# Antibody swaps against a GIY-YIG domain protein

A phenylalanine flanked by lysines sits on a helical stretch of the target, a GIY-YIG domain-containing protein from the Parcubacteria group. The binder is an antibody Fv, numbered sequentially along each chain. All structures and outcomes here come from computational prediction, and real binding may differ.

Target: MTKYFVYVLCNFERFYVGFTTNINRRLKEHGKAKLSHRNKNFSPVLIEIFFNKTDAKRRENYLKSFKGRATLKAMLRETLKEKEPS

Starting antibody: VH: EVQLVESGGGLVQPGGSLRLSCAASGFTVSNYFIHWVRQAPGKGLEWVAYINLDVNDIYYADSVKGRFTISADTSKNTAYLQMNSLRAEDTAVYYCARDNLWLSPVQPYSVYWGQGTLVTVSS VL: DIQMTQSPSSLSASVGDRVTITCRASQSVEYELAWYQQKPGKAPKLLIYSADILASGVPSRFSGSRSGTDFTLTISSLQPEDFATYYCQQEYKAPLTFGQGTKVEIK

In silico complex, binder last:
Amino acid sequence: MTKYFVYVLCNFERFYVGFTTNINRRLKEHGKAKLSHRNKNFSPVLIEIFFNKTDAKRRENYLKSFKGRATLKAMLRETLKEKEPS
Amino acid sequence: EVQLVESGGGLVQPGGSLRLSCAASGFTVSNYFIHWVRQAPGKGLEWVAYINLDVNDIYYADSVKGRFTISADTSKNTAYLQMNSLRAEDTAVYYCARDNLWLSPVQPYSVYWGQGTLVTVSS
Amino acid sequence: DIQMTQSPSSLSASVGDRVTITCRASQSVEYELAWYQQKPGKAPKLLIYSADILASGVPSRFSGSRSGTDFTLTISSLQPEDFATYYCQQEYKAPLTFGQGTKVEIK
Repeated sequence: MTKYFVYVLCNFERFYVGFTTNINRRLKEHGKAKLSHRNKNFSPVLIEIFFNKTDAKRRENYLKSFKGRATLKAMLRETLKEKEPS
Repeated sequence: EVQLVESGGGLVQPGGSLRLSCAASGFTVSNYFIHWVRQAPGKGLEWVAYINLDVNDIYYADSVKGRFTISADTSKNTAYLQMNSLRAEDTAVYYCARDNLWLSPVQPYSVYWGQGTLVTVSS
Repeated sequence: DIQMTQSPSSLSASVGDRVTITCRASQSVEYELAWYQQKPGKAPKLLIYSADILASGVPSRFSGSRSGTDFTLTISSLQPEDFATYYCQQEYKAPLTFGQGTKVEIK
């Protein structure tokens, strides 16, 4: 059964939403890119697993929308508090 | 049971002000997107503004930006639309609507609408 | 702003007809498009969300589809209660623009 992953990385200010069938490889790729200007300080905060590709792609697209950002803020309220500079 | 009740509509002169209320029951107003949508007599739907206090997100249509202010009072569980510098083209039925956050696949998307309140801007 | 161009502006059809209404976005909205039905004097009613997902309690004769930035609402067999005005709305990016509406009249 193929697994389809929708994952979310976050720094203090922004979300990055991505899609992959190989989450371990993809997270390693983002870990290597952490030192680049583009991906500075992003770390994983949410991984959702789907067993249908269309469902996963729709979720990815939703989470990239303005409502998706609001959804992520509501779901991850405590996680985001931990990431704030004091 | 989710309900939204608009009030505060009426007749006002151009340049005047009105405050519309959207009283909510069955949910906490600050946790959702609350929208104002208007419809001029015989015309189509026009989105006006939204607020979600939980994520501190507010947006206005260009036609009302600078004149209208959307807000919410959590203690009264009510959203508001403060309308200033009213113009004839603001004449419409104003609806408030709750837009559901799509938090999981088992929580279906839904939208709840109030009954609308008429605002007439006329000399 | 994303413009939503809806067509036709009105149509007349008989009970039992297949009715198709289209909506075109001026730029990509992905699947973030809703279809509403509105009867005179009433608030709009959600029919379709996410381009092609039927809202709860909506008859299966209604369906939605997407091809790029083109969206279609289809009523497979028009019923007397389907006499209404239909609106698309993009929900991808504020301002959350509506199409101009399509009035469906029963012959």

Each mutant is compared with the parent sequence, the best design so far. The first parent has no reliably predicted pose.

## Mutant 1

Heavy aspartate 99 to glutamate and light isoleucine 53 to tryptophan, checked in silico, look like a downgrade. One swap lengthens an acid and the other adds bulk, but neither parent nor mutant docks convincingly, so contacts cannot explain the result.

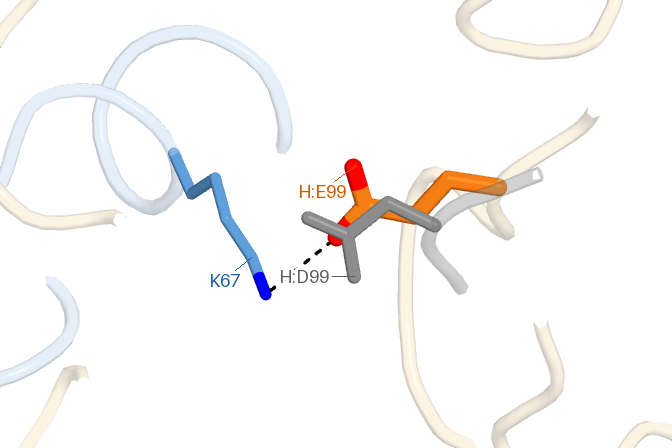
Heavy aspartate 99 to glutamate near target Lys67, with the old side chain gray, the new one orange and target residues blue. The close-ups each come from a single predicted structure, whose polar contacts are dashed; the text counts only contacts that most of the models share.

## Mutant 2

After heavy valine 55 to aspartate and light glutamate 91 to valine, the interface is plausibly less stable. The heavy chain gains a negative charge and the light chain loses one. There is still no dependable pose to interpret.

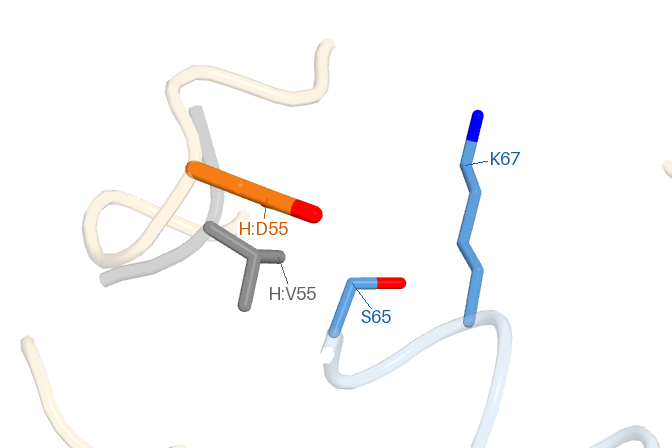
Heavy valine 55 to aspartate near target Ser65 and Lys67, with the parent overlaid on the mutant's pose.

## Mutant 3

Here's the takeaway for heavy aspartate 54 to glycine with light glutamate 32 to glutamine: predicted binding improves, and a defined pose appears. The backbone of heavy Gly54 hydrogen-bonds to target Lys73. Light Gln32 hydrogen-bonds to the backbone of target Asn61 and rests against target Tyr62.

Glycine may let the loop approach more closely, while glutamine can donate a hydrogen bond that charged glutamate cannot. Their contributions are not separable, and both swaps enter the parent sequence.

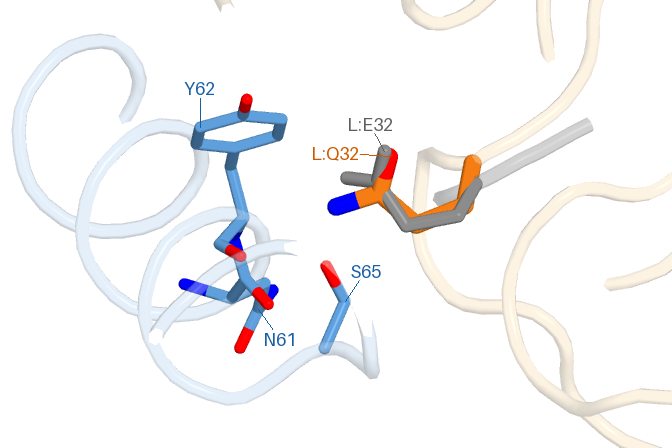
Light glutamate 32 to glutamine, with target Asn61, Tyr62 and Ser65.

## Mutant 4

With heavy phenylalanine 33 to tryptophan, glycine 54 to phenylalanine and aspartate 57 to tyrosine in place, plus light serine 50 to asparagine, predicted binding is much weaker than the parent's. The pose becomes unreliable.

In the parent, heavy Phe33 nestles against target Phe66, Lys67 and Ala70, heavy Asp57 grazes target Phe66, and light Ser50 meets target Arg58. The larger aromatics may crowd a close-fitting surface.

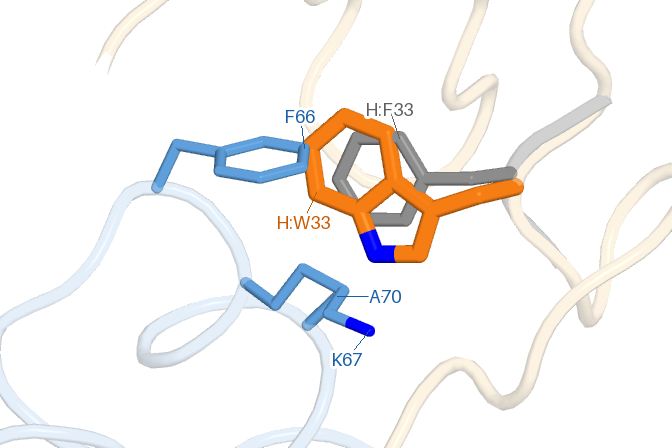
Heavy phenylalanine 33 to tryptophan, overlaid on the parent's pose, with target Phe66, Lys67 and Ala70.

## Mutant 5

Versus the parent, the mutant with heavy tyrosine 50 to lysine and leucine 101 to alanine is probably a far weaker binder. It has no trustworthy pose. Heavy Tyr50 normally lies against target Phe66, and heavy Leu101 against target Ala70. The swaps likely strip away nonpolar packing while bringing positive charge toward an already basic site.

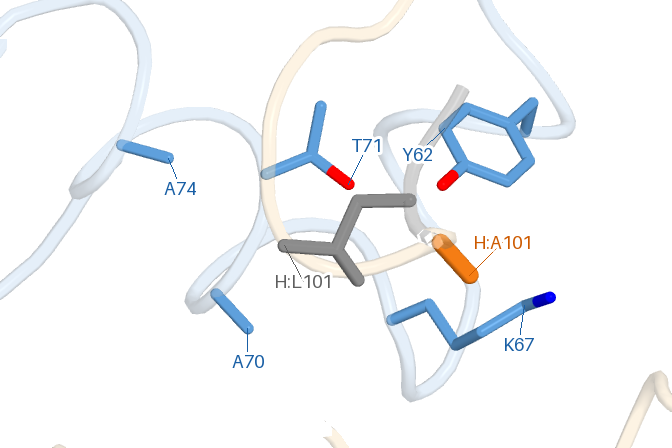
Heavy leucine 101 to alanine, overlaid on the parent's pose, with target Tyr62, Lys67, Ala70, Thr71 and Ala74.

## Mutant 6

Checked in silico, heavy aspartate 57 to glutamate with light serine 50 to asparagine looks like a downgrade. Heavy Asp57 only brushes target Phe66, whereas the longer glutamate forms a salt bridge with target Lys73. The heavy Gly54 backbone also gains a hydrogen bond to target Arg77.

Light Asn50, however, keeps little of serine's contact with target Arg58. That loss may outweigh the gains, though neither swap is tested alone.

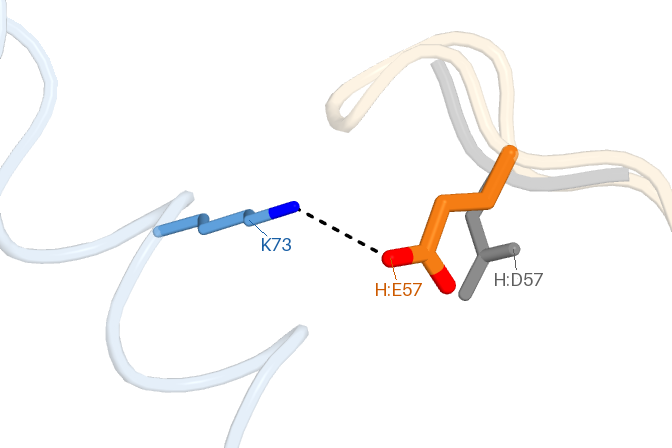
Heavy aspartate 57 to glutamate near target Lys73, with the parent overlaid on the mutant's pose.

## Mutant 7

The interface after heavy aspartate 99 to glutamine and tyrosine 109 to tryptophan is plausibly far less stable. No clear pose survives. In the parent, heavy Asp99 lies against target Lys67 and forms a salt bridge with it, while heavy Tyr109 skims the same lysine. Neutral glutamine cannot supply that charge pairing, and tryptophan may crowd the spot.

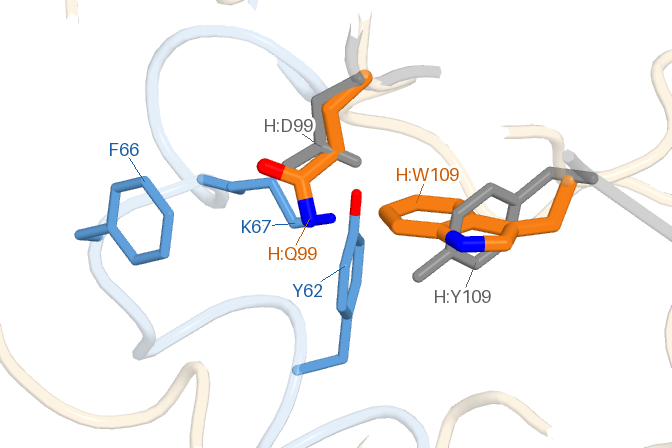
Heavy aspartate 99 to glutamine and tyrosine 109 to tryptophan, overlaid on the parent's pose, with target Tyr62, Phe66 and Lys67.

## Mutant 8

For heavy tyrosine 50 to leucine, aspartate 99 to lysine and tryptophan 102 to tyrosine, with light aspartate 52 to threonine, the takeaway is that predicted binding deteriorates sharply. Docking becomes uncertain.

The swaps remove the acids paired with target Lys67 and Arg58, and the heavy Tyr50 ring beside target Phe66. They also replace heavy Trp102, which covers target Arg58 and Tyr62 and hydrogen-bonds through its backbone to target Arg59 and Tyr62. Repulsion between heavy Lys99 and target Lys67 is one plausible cause among several.

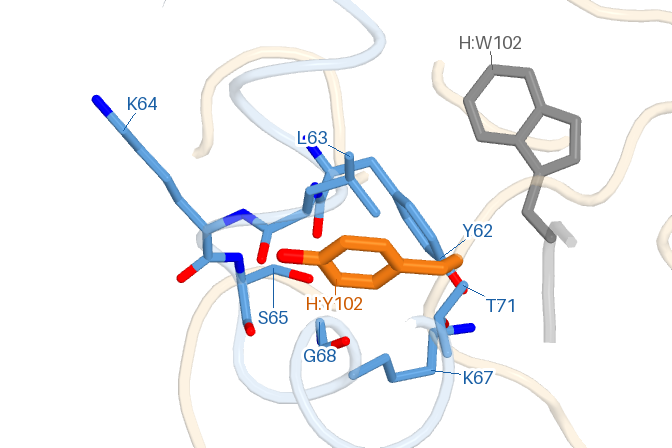
Heavy tryptophan 102 to tyrosine, overlaid on the parent's pose, with target residues including Tyr62, Lys67 and Thr71.

## Mutant 9

With heavy proline 105 to glutamate and light tyrosine 31 to tryptophan in place, modelled binding is much weaker than the parent's. The pose is no longer dependable. Heavy Pro105 sits against target Phe50 and Arg59 in the parent, and light Tyr31 against target Arg58. Losing proline may loosen the loop and put an acid uncomfortably near target Glu48.

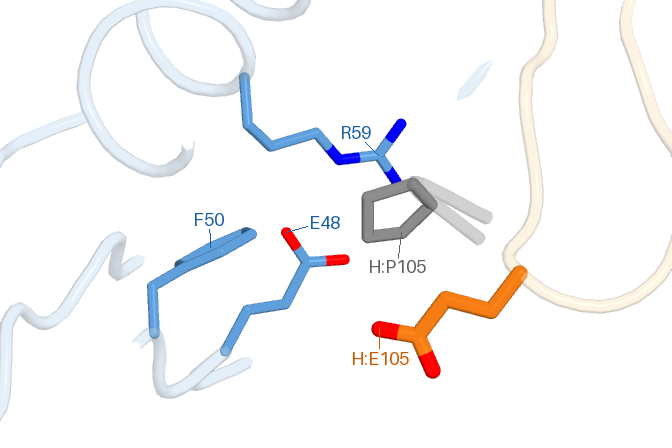
Heavy proline 105 to glutamate, overlaid on the parent's pose, with target Glu48, Phe50 and Arg59.

## Mutant 10

Heavy leucine 103 to tyrosine, combined with light serine 50 to aspartate, aspartate 52 to asparagine and tyrosine 92 to arginine, probably gives a far weaker binder than the parent. It fails to dock convincingly.

The parent's heavy Leu103 touches target Thr71 and makes a backbone hydrogen bond to target Arg59, while light Tyr92 grazes target Ser65 and Phe66. Light Asn52 cannot keep the salt bridge to target Arg58, and a new acid at light position 50, beside that arginine, does not rescue the combination.

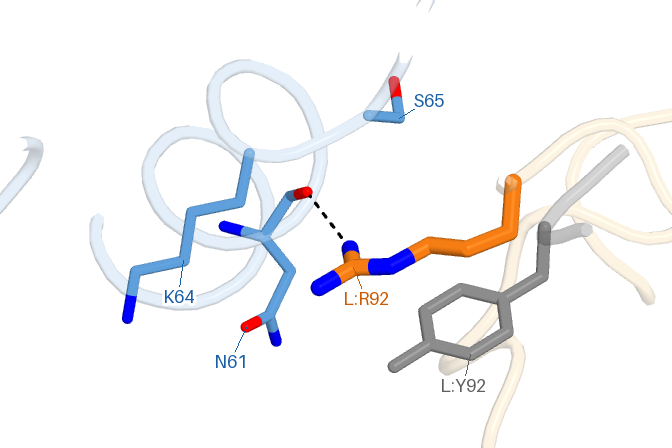
Light tyrosine 92 to arginine, with target Asn61, Lys64 and Ser65.

## Mutant 11

Heavy glycine 54 to serine, aspartate 99 to serine and serine 104 to aspartate, checked in silico with light tyrosine 31 to leucine, look like a major downgrade. The pose is unresolved.

The salt bridge from heavy Asp99 to target Lys67 is again a likely casualty. The other swaps alter residues that meet target Lys73, Arg59 (only faintly) and Arg58, so the cause remains open.

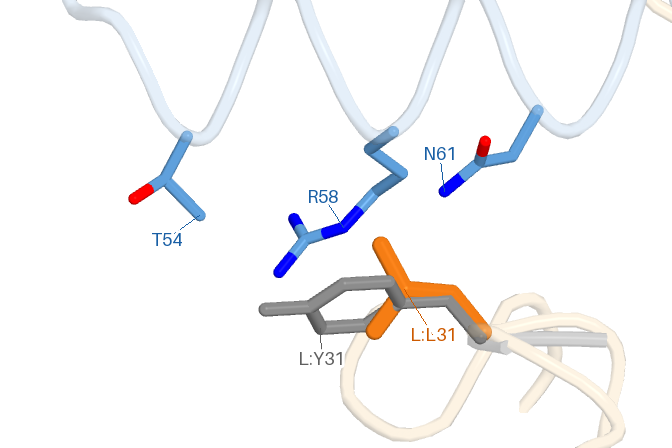
Light tyrosine 31 to leucine, overlaid on the parent's pose, with target Thr54, Arg58 and Asn61.

## Mutant 12

After light glutamine 32 to glutamate and aspartate 52 to serine, the interface is plausibly much less stable. The antibody has no settled placement. Restoring glutamate removes the amide that bonds to the target Asn61 backbone, and serine gives up the salt bridge to target Arg58. Net charge is unchanged, suggesting that where an acid sits matters.

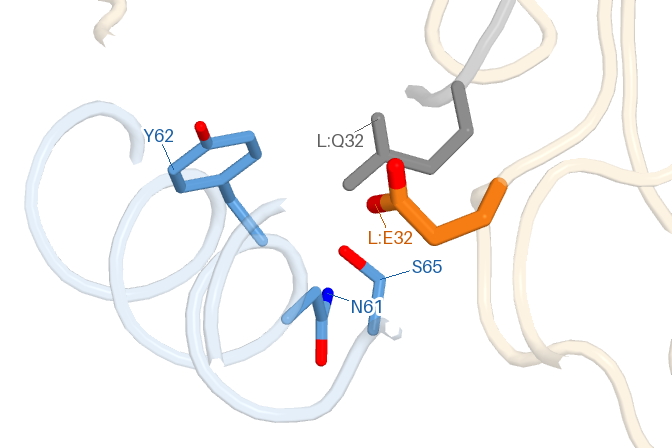
Light glutamine 32 to glutamate, with target Asn61, Tyr62 and Ser65.

## Mutant 13

The takeaway for heavy asparagine 100 to arginine with light tyrosine 31 to phenylalanine is that computed binding deteriorates. The pose is again uncertain. Heavy Asn100 lies at the edge of target Lys67, which could repel an arginine. Light Phe31 keeps the ring that meets target Arg58 in the parent but loses its hydroxyl.

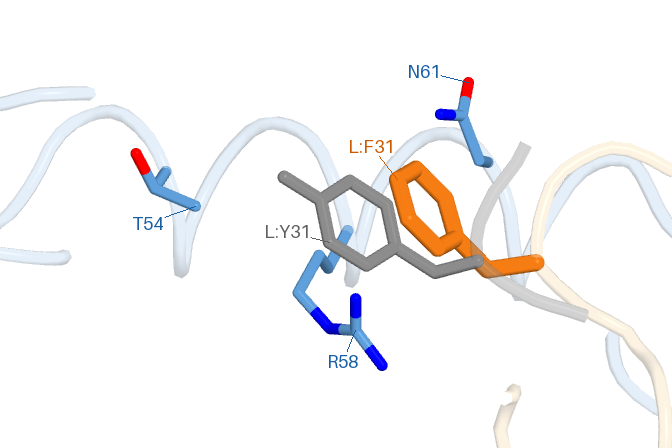
Light tyrosine 31 to phenylalanine, with target Thr54, Arg58 and Asn61.

## Mutant 14

With heavy aspartate 57 to glutamate and tryptophan 102 to isoleucine in place, plus light glutamate 30 to threonine and alanine 94 to arginine, predicted binding is stronger than the parent's.

Heavy Glu57 reaches target Lys73 for a salt bridge, as in mutant 6. Heavy Ile102 loses tryptophan's contact with target Arg58 but keeps the packing on target Tyr62 and the backbone hydrogen bonds to target Arg59 and Tyr62, so the large ring appears dispensable. Light Thr30 still touches target Asn61, without glutamate's hydrogen bond. Light Arg94 reaches target Phe66, where alanine made no lasting contact.

Elsewhere, light Tyr92 settles against target Ser65 and bonds backbone to backbone with target Phe66. The heavy Val55 backbone bonds to target Lys73, while heavy Asp99 loses its packing on target Lys67. All four swaps carry forward, with the credit undivided.

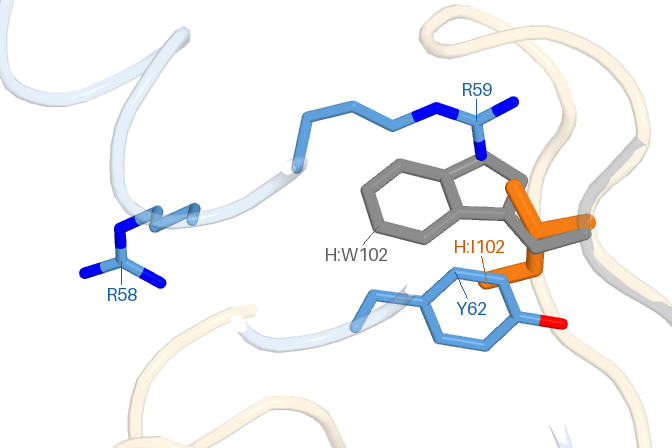
Heavy tryptophan 102 to isoleucine, with target Arg58, Arg59 and Tyr62.

## Mutant 15

Versus the parent, the mutant with heavy tyrosine 50 to phenylalanine, serine 104 to threonine and proline 105 to glutamate, plus light tyrosine 31 to lysine, probably binds far more weakly. No credible pose remains.

The first two swaps are modest changes beside target Phe66 and Arg59. Likelier problems are losing the proline against target Phe50 and Arg59, as in mutant 9, and placing lysine beside target Arg58.

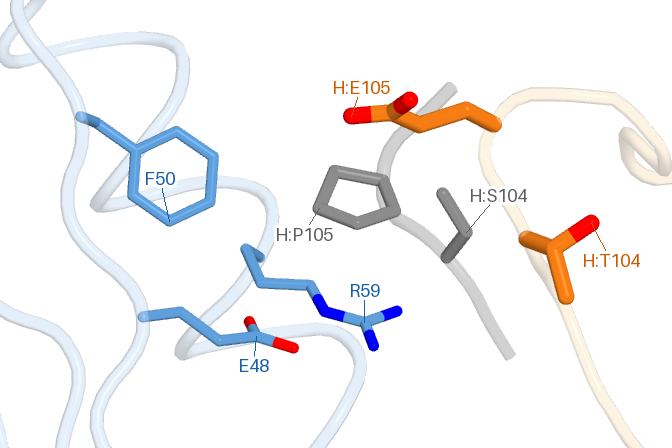
Heavy proline 105 to glutamate and serine 104 to threonine, overlaid on the parent's pose, with target Glu48, Phe50 and Arg59.

## Mutant 16

Checked in silico, heavy glycine 54 to tyrosine with heavy leucine 103 to isoleucine looks like a downgrade. Heavy Gly54 has no persistent contact in this parent, whereas tyrosine lies against target Ala74 and Arg77 and hydrogen-bonds to the latter. Heavy Ile103 keeps the backbone bond to target Arg59 but shifts from target Thr71 to Tyr62.

Heavy Leu101 and Ile102 gain contacts with target Thr71, and the leucine also meets target Ala74. Yet backbone hydrogen bonds disappear from heavy Val55 to target Lys73 and from heavy Ile102 to target Arg59 and Tyr62. The added packing apparently does not compensate.

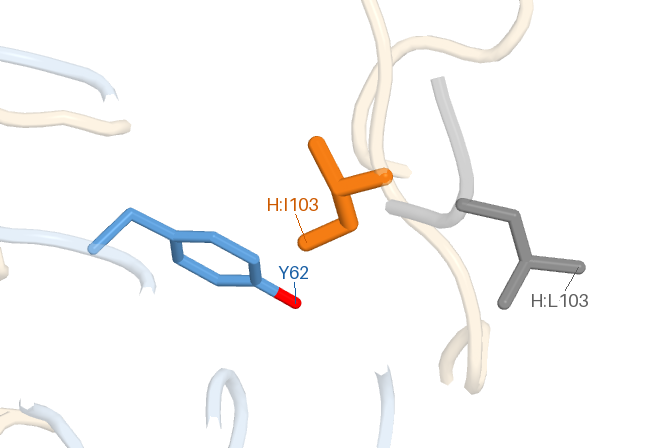
Heavy leucine 103 to isoleucine near target Tyr62, with the parent overlaid on the mutant's pose.

## Mutant 17

The interface after heavy valine 29 to isoleucine and glycine 54 to tyrosine is plausibly less stable. Heavy position 29 has no lasting target contact with either residue. Heavy Tyr54 again meets target Ala74 and Arg77, and the same backbone bonds from heavy Val55 and Ile102 vanish. Since this mutant and the previous one share only the tyrosine swap, its bulk may be displacing the loops.

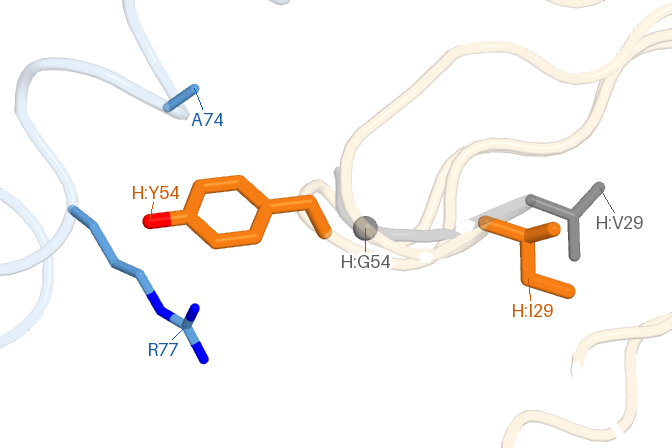
Heavy glycine 54 to tyrosine and valine 29 to isoleucine, with target Ala74 and Arg77.

## Mutant 18

Here's the takeaway for light threonine 30 to leucine with light tyrosine 31 to asparagine: predicted binding improves. Light Leu30 keeps contact with target Asn61 and extends to target Lys64, whose long aliphatic stem suits a nonpolar partner. Light position 31 moves from target Arg58 to Asn61.

Light Ile53 now lies against target Arg58, although light Ser50 loses its backbone bond to it. Light Gln32 gains target Ser65, and heavy Leu101 gains target Thr71. The pair may let the antibody seat more snugly, and both swaps are kept.

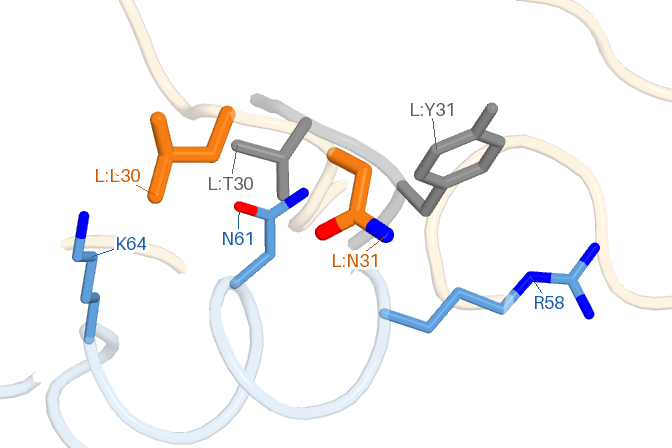
Light threonine 30 to leucine and tyrosine 31 to asparagine, with target Arg58, Asn61 and Lys64.

## What the target wants

The best design combines the swaps of mutants 3, 14 and 18. It is predicted to bind far better than the start, with moderate confidence in the interface.

Final antibody: VH: EVQLVESGGGLVQPGGSLRLSCAASGFTVSNYFIHWVRQAPGKGLEWVAYINLGVNEIYYADSVKGRFTISADTSKNTAYLQMNSLRAEDTAVYYCARDNLILSPVQPYSVYWGQGTLVTVSS VL: DIQMTQSPSSLSASVGDRVTITCRASQSVLNQLAWYQQKPGKAPKLLIYSADILASGVPSRFSGSRSGTDFTLTISSLQPEDFATYYCQQEYKRPLTFGQGTKVEIK

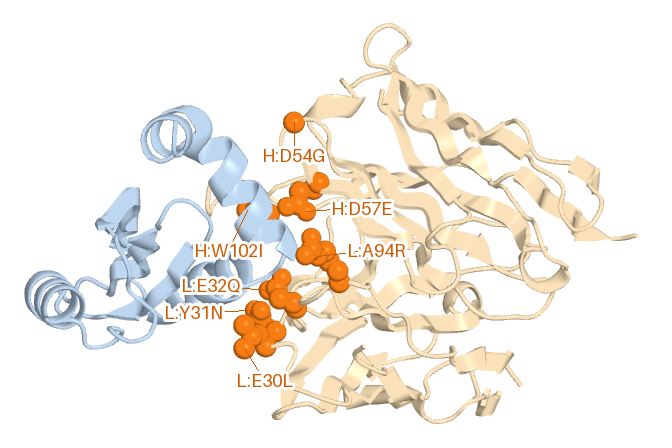
The final complex, target pale blue and antibody pale orange, with side chains that differ from the start as orange spheres.

The predictions favor acids placed against the target's basic residues: heavy Asp99 and light Glu91 at Lys67, heavy Glu57 at Lys73, and light Asp52 at Arg58. They also favor surrounding target Phe66 with rings and long side chains, here heavy Phe33 and Tyr50 and light Arg94 and Leu96, with light Tyr92 bonding to its backbone.

Aliphatic residues suit the neighboring surface. Heavy Val55 and Leu101 cover the patch around target Ala70, heavy Ile102 meets target Tyr62, heavy Pro105 meets target Phe50 and Arg59, and light Leu30 reaches target Lys64. Neutral amides at light positions 31 and 32 fit beside target Asn61, Tyr62 and Ser65.

Because every swap comes in company, the cautions are inferences. The predictions favor keeping heavy position 54 as glycine and heavy position 105 as proline, and avoiding removal of the paired acids or new positive charge facing target Lys67 and Arg58. They disfavor extra bulk that gains packing at the cost of backbone hydrogen bonds to target Arg59 and Tyr62.